# Minibinder design against Armadillo repeat containing 8

The target was Armadillo repeat containing 8 from ray-finned fishes (Actinopterygii), possibly a single domain of it. The site was a largely hydrophobic surface of helices and loops near the start of the chain.

Target sequence: LKLLLCHLIDLKFIEACLRCLRTVFISPITPVQLLYTDAAVIPHLMCLLSRSQRTQEYICQIFSHCCKTSEHQTILYNHGAIQNIAHLLNSSSYKVQMQALKFFSVLAYENPQVSITLVNVLVDGELLSQVFVRMMQRDKSIEMQLTAAKCLTYMCRAGAIRTTDNCIVLKVSI

Starting binder, 74 residues: DELAELLAEAEEEGNPAKVELMGLVMEVEEKFEKIADDDDDVDEDDIKEFVKAAKKLLKKFVEVFDEEAEEEEQ

Here is the predicted structure of the unmutated complex.
């Protein structure tokens, strides 16, 4: 019974913990290595992405701020970050969409392995590159448009997508 | 304020894991506020205490979630 109360319905409790952890990790005084020291931390955060839009927002912020090196990108990639986060790009929450998009921009930054993997990722049956194109449209915020353009640019520079395929080079050429 | 309400709720439920977690959250936030208020000379000892508190919170948070996952598999 105690564990059921702790596990099942304590979303506000989980969100309070994650809000605090987000504050910790986005602070410039916190060593980002703290996220990676205990191998259990990242898998648990990945699992909590299914709990609410708040947990999704906080966890994407944590991962984005703590993803600084190619080693960090590899660790997050190997824990299934792409699979667990990609569908958030279609969230009904703008904040969740934006945080997921920022995460993909840092995950793909100067990382050909990640960029090539992204080529065949589907979000609700749509290629991820096509999702990024939609997020670049003029009805989106400037921040979203620029971040989506970064994602497409990183994929193009890695050779993962061609400028003449489903790539929207004319819209991306800033 | 919000944290105090969550702590009181956890105490009323008699859930020691929630009580410990809320206490750790409050400790982390208190130590963070001390550092954030001290713009000119951030004491290295205060930073170390903040990081130590954050590590304790993170470890306990994972432990609570591990116990729930194991029981669901049964």
């Amino acid at each position: 019974l105690k564990l059921l109360l702790c596990h099942l319905i304590d979303l506000k409790f989980i969100e309070a913990c994650l809000r605090c952890l987000r504050t910790v990790f986005i602070s410039p005084i916190t060593p980002v290595q703290l996220l990676y020291t205990d191998a259990a931390v990242i898998p648990h955060l990945m699992c909590l992405l299914s709990r609410s839009q708040r947990t999704q927002e906080y966890i994407c912020q944590i991962f984005s701020h703590c993803c600084k090196t190619s080693e960090h990108q590899t660790i997050l990639y190997n824990h299934g970050a792409i699979q667990n986060i990609a569908h958030l790009l279609n969230s009904s929450s703008y904040k969740v969409q934006m945080q997921a998009l920022k995460f993909f921009s840092v995950l793909a930054y100067e990382n050909p392995q990640v960029s090539i993997t992204l080529v065949n990722v589907l979000v609700d049956g749509e290629l991820l590159s096509q999702v990024f194109v939609r997020m670049m449209q003029r009805d989106k915020s400037i921040e979203m448009q620029l971040t989506a353009a970064k994602c497409l640019t990183y994929m193009c520079r890695a050779g993962a997508i061609r400028t003449t395929d489903n790539c929207i080079v004319l819209k991306v050429s800033i | 304020d919000e944290l105090a309400e969550l702590l009181a709720e956890a105490e009323e439920e008699g859930n020691p894991a929630k009580v410990e977690l809320m206490g750790l959250v409050m400790e982390v936030e208190e130590k963070f506020e001390k550092i954030a208020d001290d713009d000119d000379d951030v004491d290295e000892d205060d930073i170390k205490e903040f990081v130590k508190a954050a590590k304790k919170l993170l470890k306990k948070f994972v432990e609570v979630f591990d116990e729930e996952a194991e029981e669901e598999e049964q």

All structures and binding outcomes here were computed predictions, not measurements. Each candidate was built from the incumbent, the best design so far, and compared with it. Mutated positions are always the binder's.

In the starting model, the binder's second and third helices covered target C17, C20, L21 and V24, while its first formed salt bridges with target K12 and R19.

## 1. Position 68

E to Q at position 68 neutralized a third-helix residue that grazed target L8. Predicted affinity was maintained relative to the incumbent, which stayed. Q68 lay against target L5 and L8, but binder F61 lost target L21, so the changes may have offset each other.

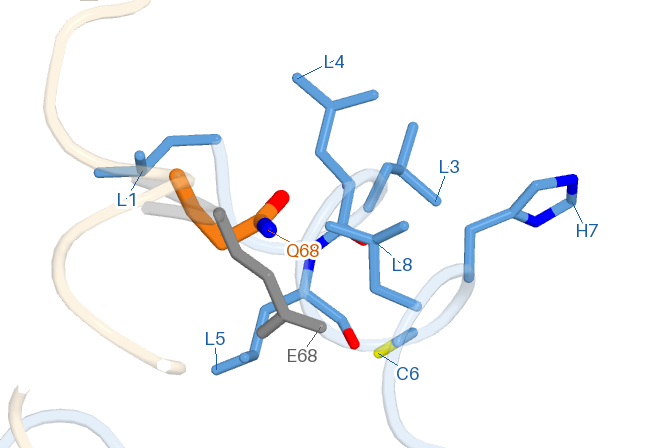
E to Q at position 68 near target L5 and L8, with the old side chain gray, the new one orange and target residues blue. Throughout, dashed lines are the polar contacts of just the one model drawn; the text follows the consensus of the predictions, so the two can differ.

## 2. Positions 57 and 67

L to I at position 57 came with E to S at position 67, both in the third helix. L57 had rested on target C20 and L21; E67 had no lasting contact. The pair was predicted to be unfavorable for binding and was dropped.

I57 reached only target L21, S67 stayed uninvolved, and binder V62 and D66 lost target H44. Despite gains elsewhere, isoleucine's branch near the backbone may have fitted poorly, though neither mutation was tested alone.

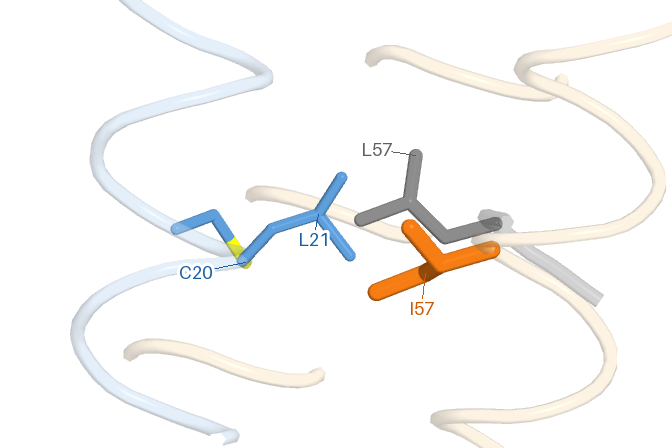
L to I at position 57, with target C20 and L21.

## 3. Position 18

K to Q at position 18 replaced a second-helix lysine lying against target F13. The binder was predicted to grip about as well, and K18 stayed. Q18 kept that contact, added target I9 and hydrogen-bonded to the backbone of target D10. The positive charge seemed dispensable.

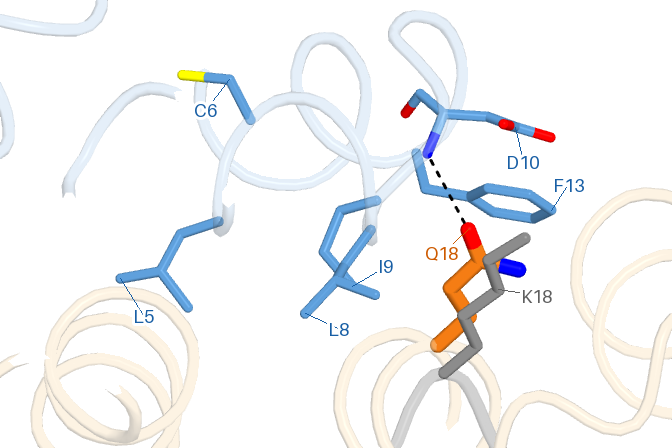
K to Q at position 18, with target I9, D10 and F13.

## 4. Positions 57 and 62

L to M at position 57 was paired with V to L at position 62. L57 had touched target C20 and L21, and V62 target V41 and H44. The substitutions reduced predicted affinity and were discarded.

Both new residues kept those partners, and L62 added target A40. However, binder V25 lost target C17, and binder E68 approached the similarly charged target D10. Repulsion or disturbed packing could have contributed, but neither mutation could be singled out.

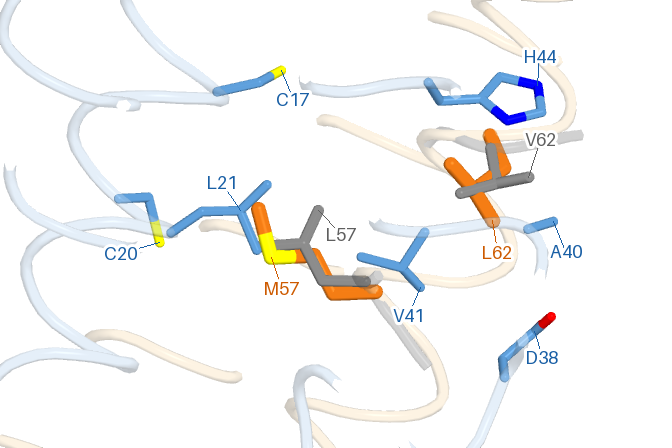
L to M at position 57 and V to L at position 62, with target C20, L21, A40, V41 and H44.

## 5. Position 51

V to L at position 51 lengthened a third-helix side chain that only brushed target P31. As a result, predicted affinity increased, and this candidate became the incumbent.

L51 settled against target T30 and P31, and binder L58 gained target L34. The longer nonpolar side chain probably closed a gap beside this loop, shielding surface that valine could scarcely reach.

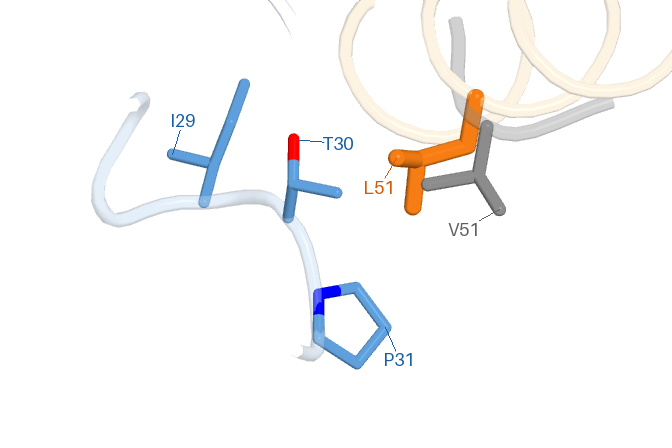
V to L at position 51, with target I29, T30 and P31.

## 6. Position 66

D to A at position 66, in the third helix, removed a salt bridge with target K2 and a hydrogen bond to target H44. Modelled affinity matched the incumbent's, and D66 was retained. A66 hardly reached target H44. The polar bonds may have been worth little because water competes for the same groups.

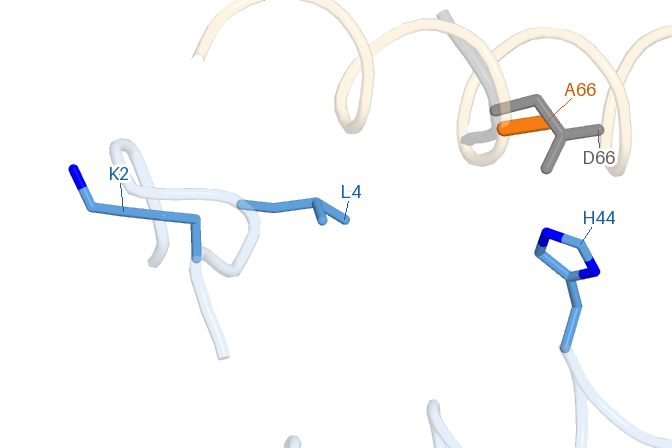
D to A at position 66, with target K2, L4 and H44.

## 7. Position 12

E to A at position 12 altered a first-helix residue with no consistent target contact. It was predicted to be neutral for binding and was not kept. A12 also stayed clear of the target, which likely explained the indifference.

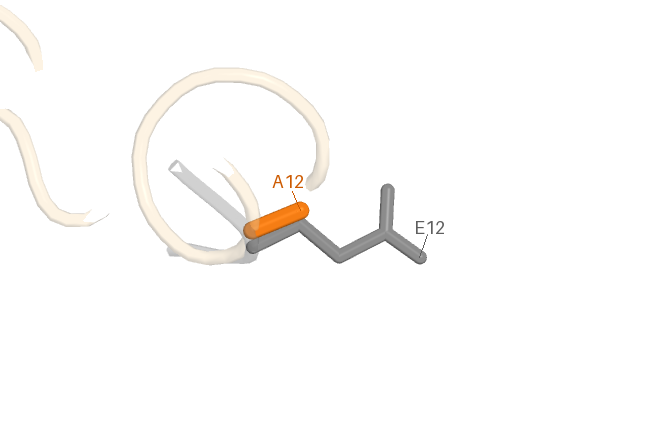
E to A at position 12, with no target residue close enough to draw.

## 8. Positions 32 and 65

F to H at position 32, in the second helix, accompanied F to M at position 65, in the third. F32 had touched target T23, and F65 target I9, I14, H44 and L48. With both mutations, the binder was predicted to grip better, and it became the incumbent.

H32 stayed on target T23, while M65 kept its partners except target I9. Binder F61 gained target L45, and binder F50 lost target I29. Histidine may have suited the polar threonine, or flexible methionine may have let its neighbors settle; the credit could not be divided.

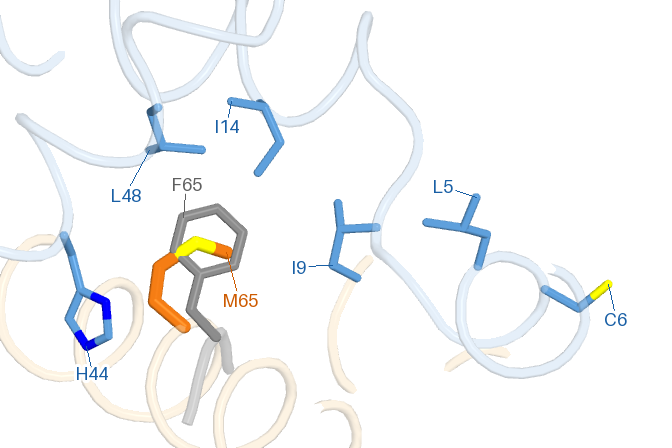
F to M at position 65, with target I9, I14, H44 and L48.

## 9. Position 72

E to D at position 72 shortened a residue near the binder's C-terminus that skimmed target L4. The substitution was neutral with respect to predicted affinity and was set aside. D72 only brushed target L5 and C6, probably too lightly to matter.

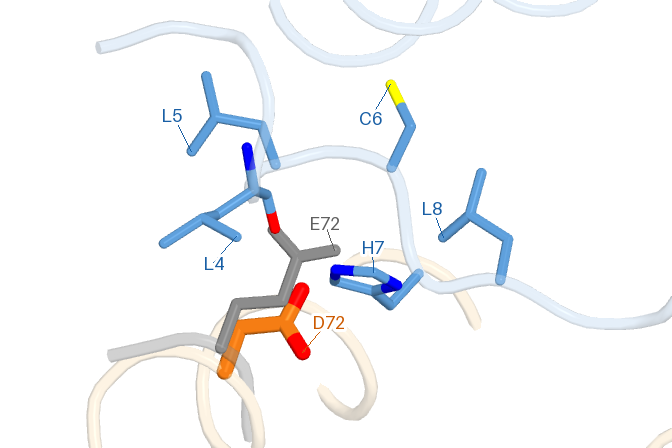
E to D at position 72, with target L4, L5 and C6.

## 10. Positions 32 and 72

H to Q at position 32 came with E to K at position 72. H32 had rested on target T23, and E72 had grazed target L4. Predicted affinity held, and the incumbent remained.

Q32 made slight contact with target T23 and S27, as did K72 with target L8. Unless their effects cancelled, neither the ring at 32 nor the negative charge at 72 seemed essential.

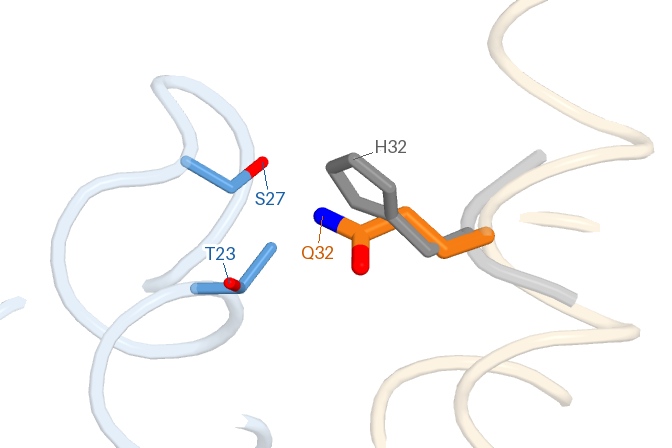
H to Q at position 32, with target T23 and S27.

## 11. Position 66

D to A at position 66 was tried on the newer incumbent, where D66 hydrogen-bonded to target H44. Computed affinity was maintained, and the mutation was not adopted. A66 and binder V62 both nestled against target H44, so packing may have replaced a bond of modest value.

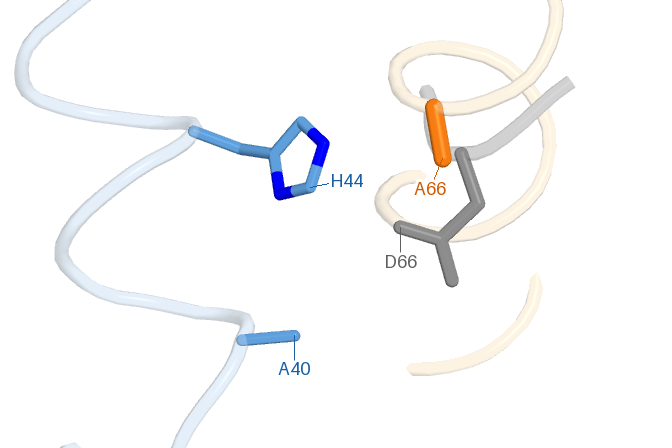
D to A at position 66, with target A40 and H44.

## 12. Positions 6 and 68

L to I at position 6, in the first helix, was combined with E to M at position 68. L6 had touched target K12 and F13; E68 had lain along target L8 and I9, hydrogen-bonding to the latter's backbone. The pair was predicted to be neutral for binding and was not carried forward.

I6 kept the same partners, while M68 moved to target D10 and I14. Contacts appeared to be traded without net benefit.

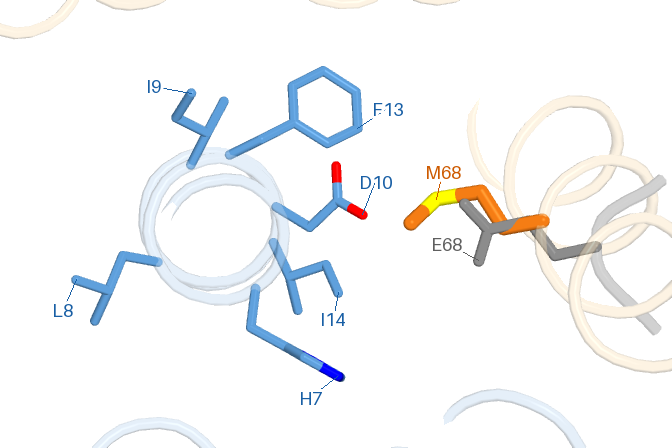
E to M at position 68, with target L8, I9, D10 and I14.

## 13. Position 68

E to M at position 68, now alone, replaced the glutamate contacting target L8 and I9. The modelled grip was about the same, so E68 stayed. M68 merely skimmed target I14 and R51, without the backbone hydrogen bond. Like the glutamine result, this suggested that position 68 contributed little.

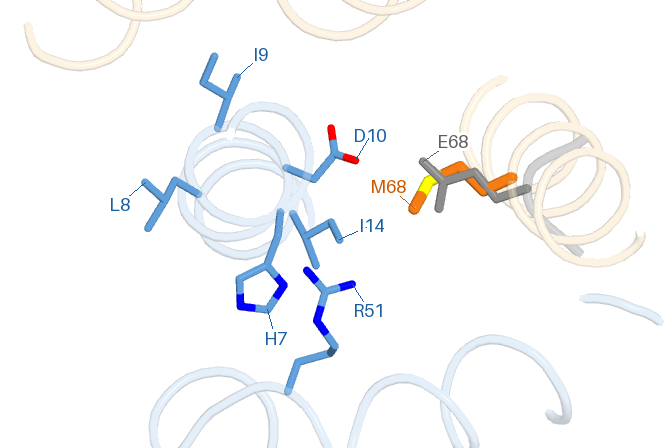
E to M at position 68, with target L8, I9, I14 and R51.

## 14. Position 61

F to L at position 61 shrank a third-helix residue surrounded by target C17, L18, L21, L45 and L48. The substitution left predicted affinity about level, and F61 was kept.

L61 retained only target C17. Binder L57, L58 and V62 gained target C17, F25 and H44, respectively, and may have compensated, but the contacts did not fully explain this tolerance.

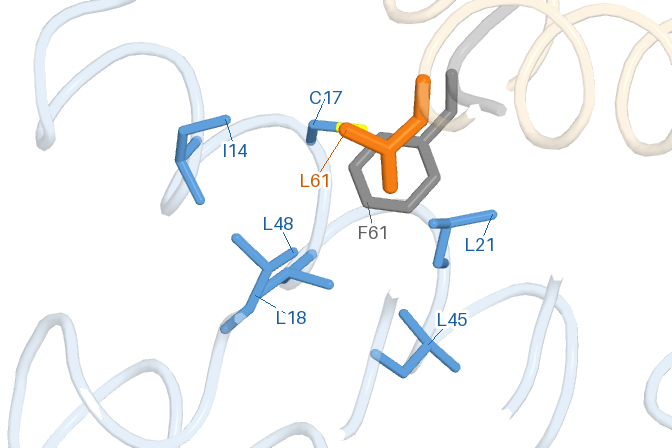
F to L at position 61, with target C17, L18, L21, L45 and L48.

## 15. Position 18

K to M at position 18 replaced a lysine that lay on target I9 and F13 and formed a salt bridge with target D10. Expected affinity held, and the incumbent stood. M18 kept the packing without the bridge. As with glutamine, reaching those nonpolar residues seemed sufficient.

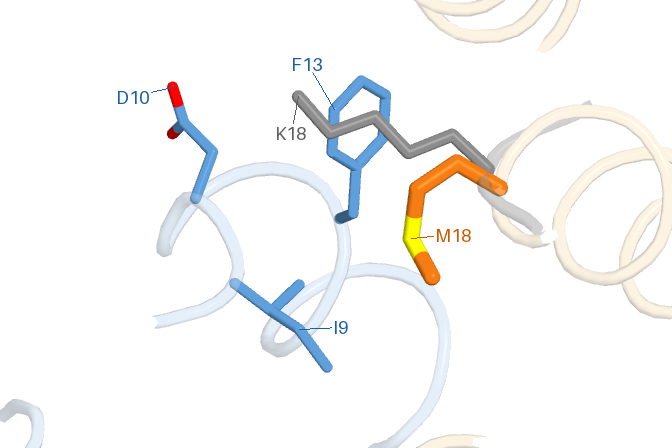
K to M at position 18, with target I9, D10 and F13.

## The best design

Candidate 8 was best overall, with a confidently modelled interface and far better predicted binding than the start. It carried V to L at position 51, F to H at position 32 and F to M at position 65.

Final sequence: DELAELLAEAEEEGNPAKVELMGLVMEVEEKHEKIADDDDDVDEDDIKEFLKAAKKLLKKFVEVMDEEAEEEEQ

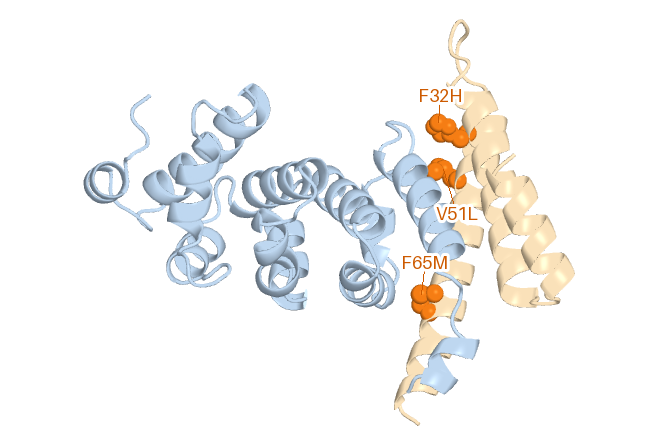
The final complex, with the target pale blue, the binder pale orange and side chains that differ from the start as orange spheres.

## What the target wanted

The predictions favored broad nonpolar coverage. Binder L21, V25, V28, F50, A54, L57, L58 and F61 carried the modelled core over target C17, C20, L21 and V24, although most were never varied and position 61 also accepted leucine.

The clearest preference was at binder position 51, for a hydrophobic side chain long enough to reach target T30 and P31. Polar H32 beside target T23 and flexible M65 against target I14, H44 and L48 were favored as a pair. Binder position 18 accepted several long side chains, while changes at 12, 66, 68 and 72 made little predicted difference.

The predictions argued against pairing binder I57 with S67, or M57 with L62. Keeping L57 and V62 was therefore the cautious choice, though neither was changed alone.